Designing a minibinder against a Bacillaceae DUF2268 protein

A tryptophan, the only one at this binding site, sits just past a pair of histidines on one of the target's helices. The target is a DUF2268 domain-containing protein from Bacillaceae, possibly a single domain of it, and the binder is a three-helix minibinder of 74 residues. Every verdict on binding comes from a prediction of the interface, and the structures too are computed rather than measured.

Target sequence: MKVSIAHEYHHSVWTEEYFDPEEPVTVLDNLIFEGKAVMFEKLVYPDYSYIPINRSHILTFWEMIEDDLYKADLERSLEIITGAGNLPYLYGYSEGYKMVESYLNKHPNLTPEEWLGISEDVIFEEGDYLSNY

Starting binder: MLFILYRNGVQNPGDKELIDVVDEAMDIYDDYMDDAEELFESSDDFDDFMEKMPDVYDKYMKDMIELVQRFLNR

Co-folded model of the target and the binder:
């Protein structure tokens, strides 16, 4: 496959460069991992819209997931990302994208190569995403 | 989602249900890569390919999401 496919190419590069099998991967790590890929996808395909981005910050949905963010929990990550139960469809993709967007709005000159390697905690905390809730 | 499943399979090699899901996810990814390659070979030029490629990716995302939903509901 010679043509880069934005979402999965980003994931493959990240995994190759930064995955440490001894380090626990939290729900927040997974959300931002997917958020980076969605951000990269939108840079390559600006008119592509498979993943709905929810521009509102709805506290009741956030309260369902905020206590889980630092748990190393695969199934909870997948529930949140796909929007299982009472969460909106693909909620975690949308939230992860907005976390990355919040950080990049404060750092508008970063290239994808530069922000690919910025840690999840830095993205979330220095992006000040919690201020929306 | 493929790489989230993959990483957890690496970290949990004894979890047979998880490993089976990872194998299915890899099959979905392989089908997607085949579809993308076929589209690339049949497209008139790069712009034509890029215009059509989102449909191939949509199918992949749908298949992957459905797999994950089945896993969560097992």
């Amino acid at each position: 496959m010679k043509v880069s496919i934005a979402h999965e190419y980003h994931h493959s590069v990240w995994t190759e460069e930064y995955f440490d099998p001894e380090e626990p991967v939290t729900v927040l790590d997974n959300l931002i991992f997917e958020g980076k890929a969605v951000m990269f996808e939108k840079l390559v395909y600006p008119d592509y819209s498979y993943i709905p981005i929810n521009r509102s910050h709805i506290l009741t949905f956030w309260e369902m997931i905020e206590d889980d963010l630092y748990k190393a929990d695969l199934e909870r990550s997948l529930e949140i990302i796909t929007g299982a139960g009472n969460l909106p469809y693909l909620y975690g993709y949308s939230e992860g994208y907005k976390m990355v967007e919040s950080y990049l709005n404060k750092h508008p000159n970063l290239t994808p190569e530069e922000w690919l390697g910025i840690s999840e905690d830095v993205i979330f905390e220095e992006g000040d995403y919690l201020s929306n809730y | 989602m493929l790489f989230i499943l993959y990483r957890n399979g690496v970290q949990n090699p004894g979890d047979k249900e998880l490993i089976d899901v990872v194998d299915e996810a890899m099959d979905i990814y392989d089908d997607y890569m085949d579809d993308a390659e076929e589209l690339f070979e049949s497209s008139d030029d790069f712009d034509d390919f890029m215009e059509k490629m989102p449909d191939v990716y949509d199918k992949y995302m749908k298949d992957m999401i459905e797999l994950v939903q089945r896993f969560l509901n097992r």

At the outset, the binder's first helix lies against that tryptophan, target W14, and against target H11, N30 and F33. Its second helix touches target I5, E8 and L74, while its third runs from target Y45 to L78 and T82. Each variant is compared with the parent sequence, the best design so far. Residues belong to the binder unless marked as the target's.

1. What happens with Y29N and A36M in the second helix, plus M53F and Y57D in the third? Computed binding goes down. N29 gives up the tyrosine's contact with target E8, and D57 trades a hydrogen bond to target H7 for one to target S4. M36 and F53 both reach target M1, but those gains apparently cannot offset the loss of the tyrosine rings.

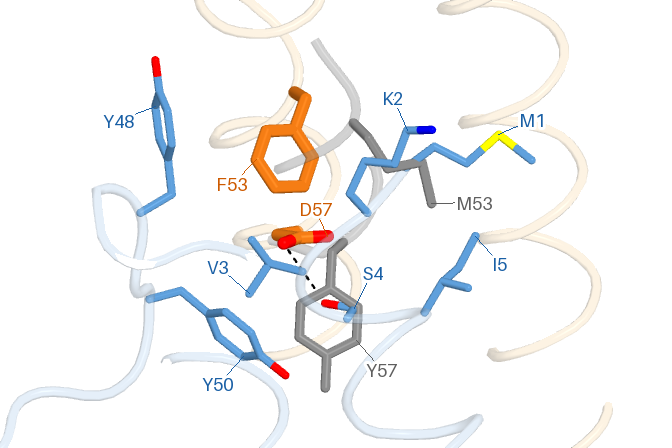
Y57D and M53F near target M1, V3, S4, Y48 and Y50, with old side chains gray, new ones orange and target residues blue. Each close-up shows one of several predicted models, with close polar atoms joined by dashes; the text counts only contacts that most of the models share.

2. How does the design respond to N8Y in the first helix, with F46E, F49Y and I65V in the third? Computed binding goes up, and this variant becomes the parent sequence. N8 touched only target L74, whereas Y8 also lies against target V25 and hydrogen-bonds to its backbone. Y49 gains a hydrogen bond to target S4, V65 shifts from target L90 to T82 and Y89, and E46 makes no lasting contact. Tyrosine's pairing of a broad ring with a hydroxyl may be what helps, though no substitution is isolated.

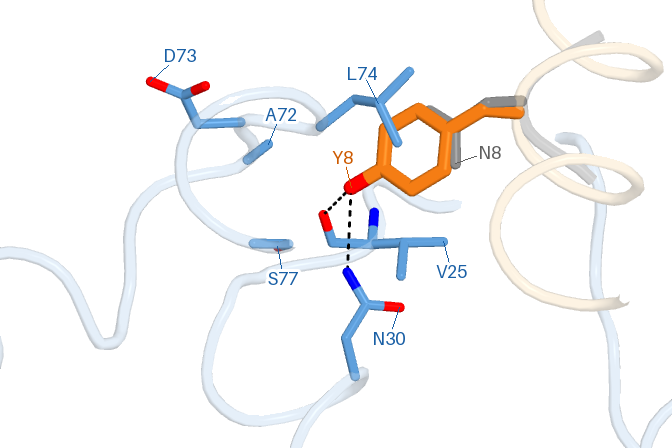
N8Y beside target V25, N30, D73 and L74.

3. What follows from F3Q, Y32K, F40L and R74Q, spread along the chain? Computed binding falls. Q3 stays against target H11 and F33 but leaves target S12. K32 loses the hydrogen bond to the backbone of target S4, L40 lets go of target K2, and the neutral Q74 cannot keep the terminal salt bridge to target E75. Any of these losses could contribute.

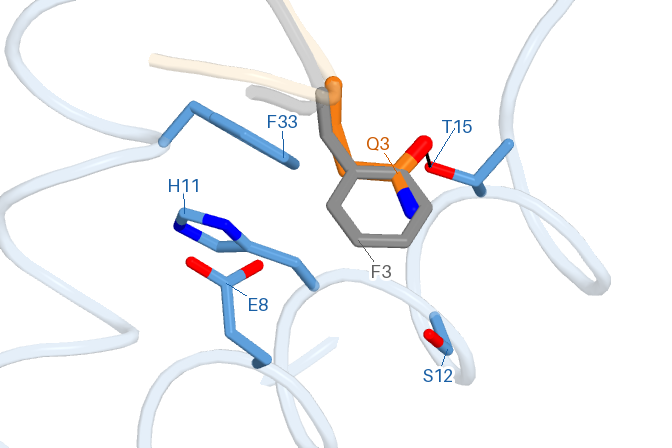
F3Q among target H11, S12 and F33.

4. And if M1S at the amino terminus is paired with L72N in the third helix? Computed binding drops sharply. S1 keeps the backbone hydrogen bonds to target E34 and Y93, but lacks methionine's reach to target I81 and T82. N72 bonds to the backbone of target E75 while leaving target L78 and E79. Small polar groups seem a poor exchange for hydrophobic bulk along this target helix.

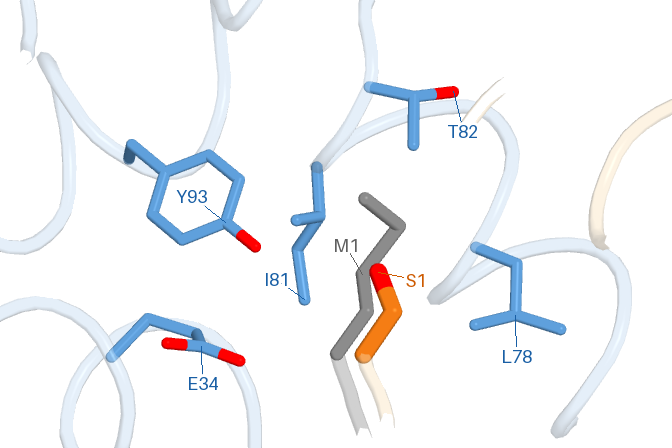
M1S near target E34, I81, T82 and Y93.

5. Where do I4V and L5I in the first helix, with V65P and Q69H in the third, take the design? Computed binding goes a long way down. V4 still meets target N30, F33 and E34, I5 still meets target L78, and position 69 has no steady partner either way. P65, however, loses target T82 and Y89. Proline lacks the amide hydrogen a helix needs, making it the likeliest cause.

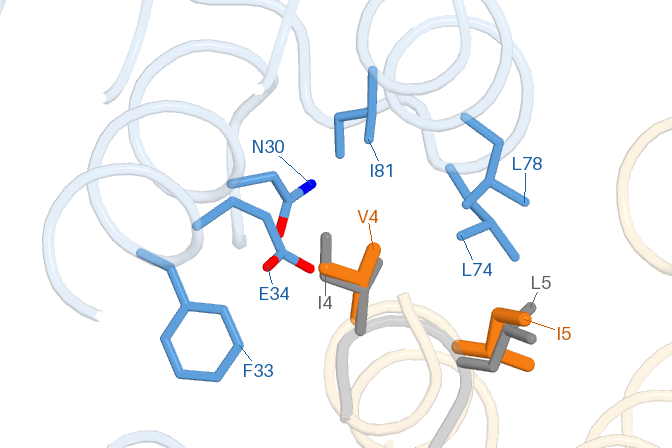
I4V and L5I facing target N30, F33, E34 and L78.

6. What comes of Y29F and F40L in the second helix, alongside Q69N and L72Q in the third? There is a large fall in computed binding. F29 keeps its contact with target E8 and N69 stays clear of the target, while L40 again loses target K2. Q72 bonds to the backbone of target E75 but forfeits leucine's packing against target E75, L78 and E79. As with asparagine here, a hydrogen bond seems not to replace nonpolar contact.

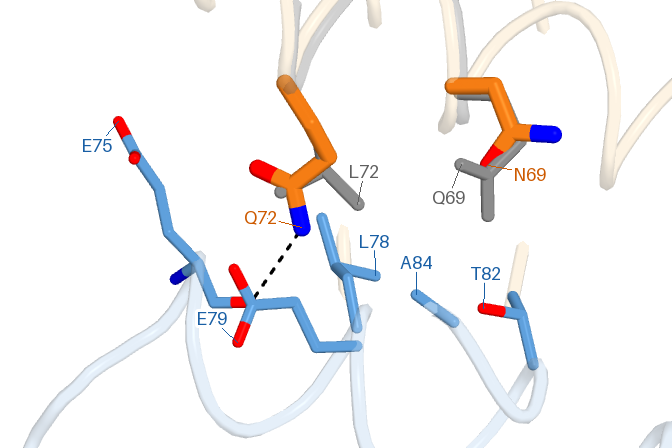
L72Q and Q69N by target E75, L78 and E79.

7. How do F3E, M33Y, V65A and L72I, touching every helix, fare together? Computed binding goes down steeply. E3 places a negative charge close to target E8, which probably repels it. Y33 moves from target I5 to target M1, the shorter A65 loses target Y89, and I72 loses target E75. Thinner packing may compound the charge clash.

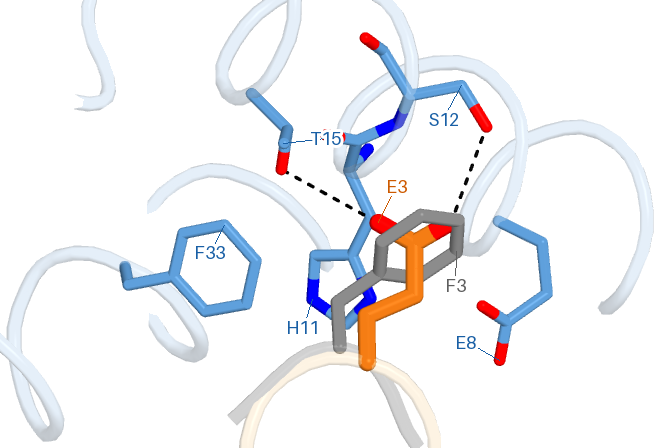
F3E near target E8, H11 and F33.

8. What about L2P in the first helix, with K62I, V65W and V68F in the third? Computed binding ends up far lower. Position 2 only grazes target E8 either way, and I62 loses a faint contact with target Y89. The larger rings find no new partners: W65 keeps target T82 but loses Y89, and F68 meets target L78 and T82 as valine did. M1 also loses its bond to target Y93, so crowding or a proline-disturbed terminus may be responsible.

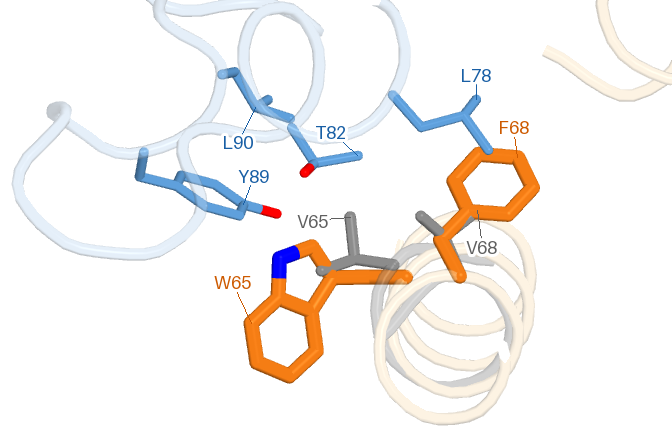
V65W and V68F against target L78, T82 and Y89.

9. Which way does the design move with Y8T in the first helix and Y29F in the second? Computed binding moves down. T8 retains target L74 but loses both the packing against target V25 and the hydrogen bond to its backbone. Since F29 still touches target E8, the shorter reach at position 8 is the more plausible explanation.

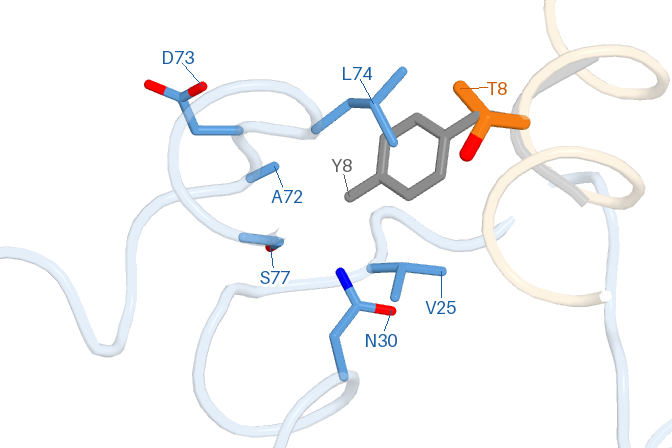
Y8T beside target V25 and L74.

10. What is the effect of F3H in the first helix and P54I in the third? Computed binding rises, and both substitutions enter the parent sequence. H3 holds target H11 and F33 while giving up S12, and I54 touches target Y50 as proline did. These contacts do not explain the gain. Removing proline may steady the third helix, and elsewhere Y32 now hydrogen-bonds to the side chain of target S4 and the backbone of target I5.

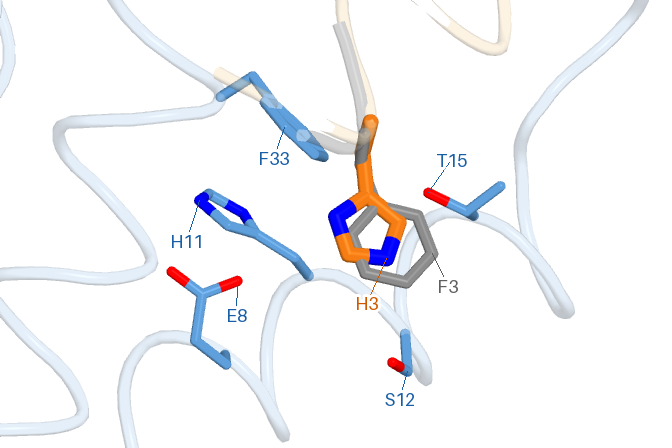
F3H among target H11, S12 and F33.

11. What do V22L in the second helix and F71Y in the third bring? Computed binding goes up, so the parent sequence takes on both. Position 22 has no steady partner on the target before or after. Y71 keeps target L78 and releases target L74, while L5 switches the opposite way. The contacts offer no clear reason, although leucine generally suits a helix better than valine does.

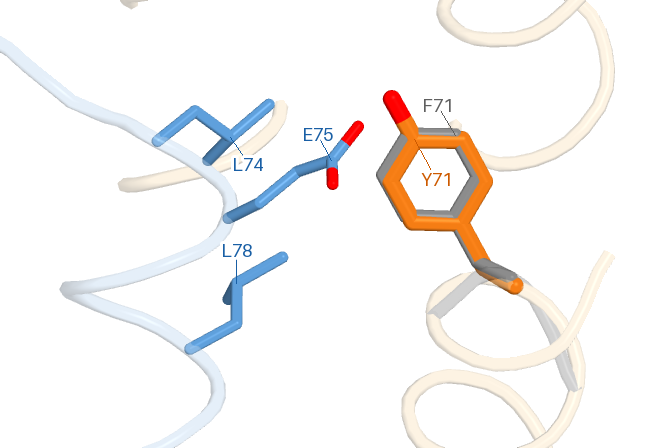
F71Y next to target L74 and L78.

12. How does the second helix take A36I and E37D? Computed binding falls heavily. Both original residues rest against target V3. Afterwards I36 meets target K2 instead, D37 merely brushes it, and M33 loses target V3 as well. Y32 also loses its bond to the backbone of target I5, suggesting that a branched residue beside a shortened acid displaces the target's amino-terminal stretch.

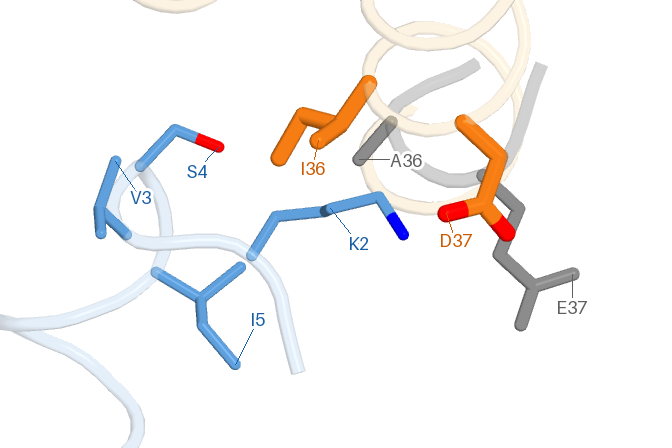
A36I and E37D along target K2, V3 and I5.

13. Suppose R7I in the first helix comes with Y49F in the third: what then? Down goes computed binding. R7 stretches across target W14, F19 and F33 and hydrogen-bonds to target N30, as suits a long, charged side chain among aromatic rings. I7 reaches only target F19. F49, lacking a hydroxyl, loses the bond to the backbone of target V3 along with the packing there. Either substitution could account for the decline.

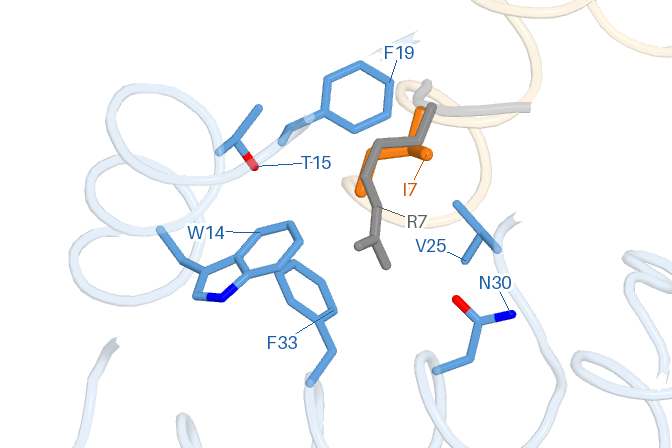
R7I among target W14, F19, N30 and F33.

14. What results from M1Y at the amino terminus and M53L in the third helix? Computed binding goes down by a wide margin. Y1 makes backbone hydrogen bonds to target E34 and Y93, but its ring meets target L78 instead of I81 and T82. L53 only skims target Y50, which methionine lay against. A flexible, unbranched chain may fit both places better.

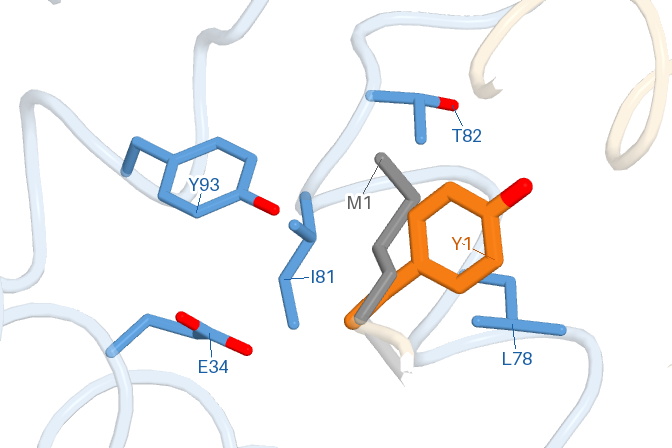
M1Y near target E34, L78, I81, T82 and Y93.

15. How does Y8H in the first helix perform alongside Y49F in the third? Computed binding declines. In the parent sequence, Y8 touches target V25, D73 and L74 and hydrogen-bonds to target N30 and the V25 backbone. H8 keeps only target L74, so its smaller ring seems unable to span the gap. F49 again loses target V3 and may share the responsibility.

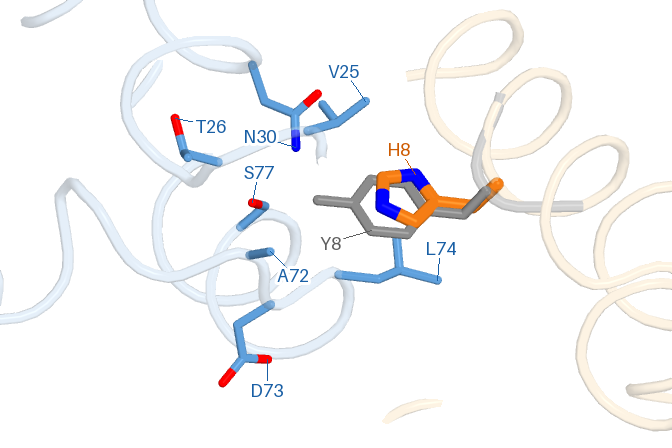
Y8H beside target V25, N30, D73 and L74.

16. What happens when H3Y and E17D join the third-helix substitutions I54P and V68A? Computed binding is lower. Y3 adds contact with target S12, position 17 remains off the interface, and P54 still meets target Y50. A68 loses target L78 and scarcely reaches T82, while M1 slips from target I81 and T82. That lost packing, or proline's return to the helix, could lie behind the result.

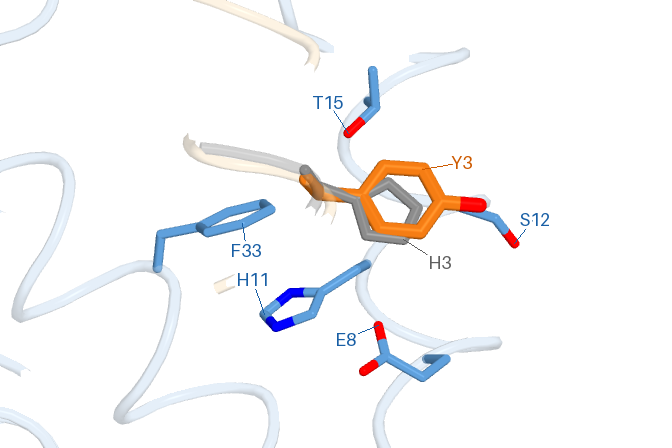
H3Y among target H11, S12 and F33.

17. And Y32F in the second helix, with Y71K in the third? Computed binding goes down markedly. F32 still lies against target S4, but without the hydroxyl it bonds to neither that serine nor the backbone of target I5. K71 gives up the ring's contact with target L78 and finds no replacement. Both tyrosines probably contribute, one through hydrogen bonds and the other by covering a nonpolar patch.

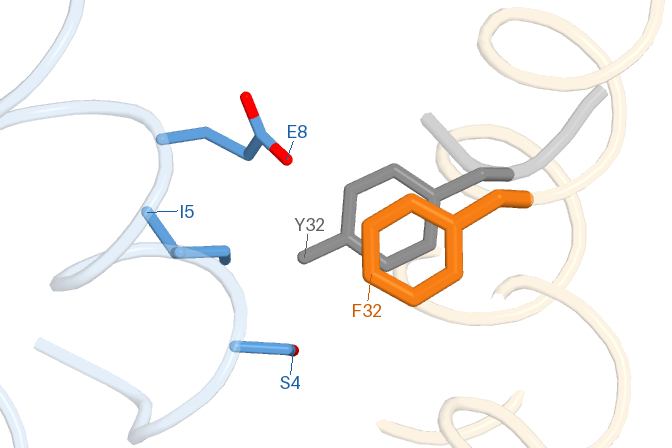
Y32F beside target S4 and I5.

18. Where do H3L and Y8K in the first helix, with M53I and V65W in the third, lead? They take computed binding far down. L3 keeps target H11 and F33, and W65 adds a hydrogen bond to the backbone of target T82. But K8, like threonine and histidine before it, retains only target L74, and I53 loses target Y50. Those losses plausibly outweigh the new bond.

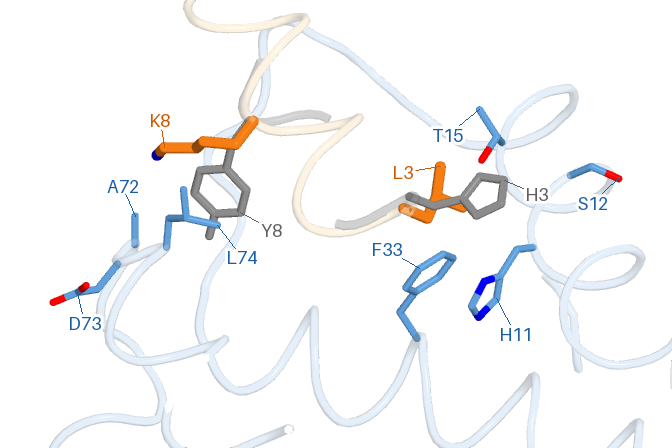
Y8K near target D73 and L74, and H3L near target H11 and F33.

19. What do A36V and F40W do in the second helix? Computed binding goes down. V36 leaves target V3 and just grazes target I5, while W40 shifts from target M1 to K2. As with isoleucine at position 36, M33 loses target V3 and Y32 loses its bond to the target I5 backbone, which hints that this spot has little room for branching.

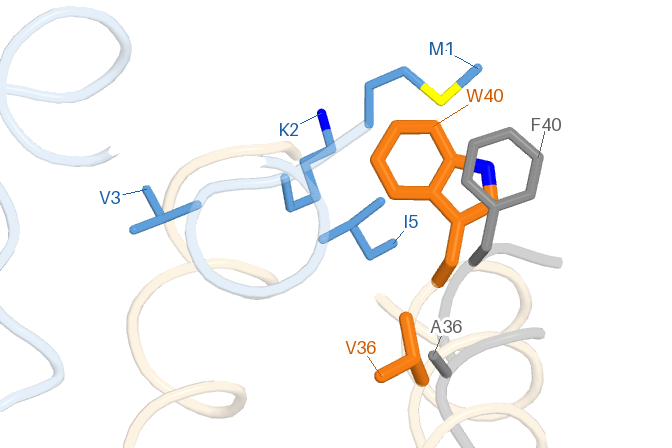
F40W and A36V along target M1, K2, V3 and I5.

The best design overall is variant 11, carrying F3H, N8Y, V22L, F46E, F49Y, P54I, I65V and F71Y. Its computed binding is far above that of the starting design, and its interface is predicted with confidence.

Final binder: MLHILYRYGVQNPGDKELIDVLDEAMDIYDDYMDDAEELFESSDDEDDYMEKMIDVYDKYMKDMVELVQRYLNR

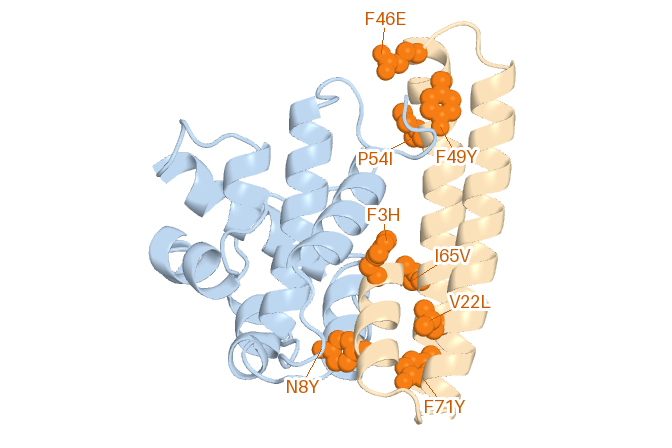
The final complex, with the target pale blue, the binder pale orange and side chains that differ from the start shown as orange spheres.

What does this target want from a binder? Because substitutions always came in groups, each preference is an inference. At the start of the chain, the predictions favor a flexible M1 against target I81 and T82, with its backbone bonded to target E34. They favor H3 and I4 against target F33, a long R7 across target W14 and F19, and Y8 reaching from target L74 to V25 and N30.

Along the target's amino-terminal stretch, they favor tyrosine hydroxyls at positions 32 and 49 and a small alanine at 36. In the third helix, they favor M53 and I54 against target Y50, Y57 by target E8, and nonpolar surface from V65, V68, Y71 and L72 over target L78 and T82, with R74 paired to target E75.

The predictions weigh against an acid at position 3, prolines within helices, branching at 36, tryptophan at 65, polar replacements at 72, and the loss of tyrosines whose hydroxyls bond to the target.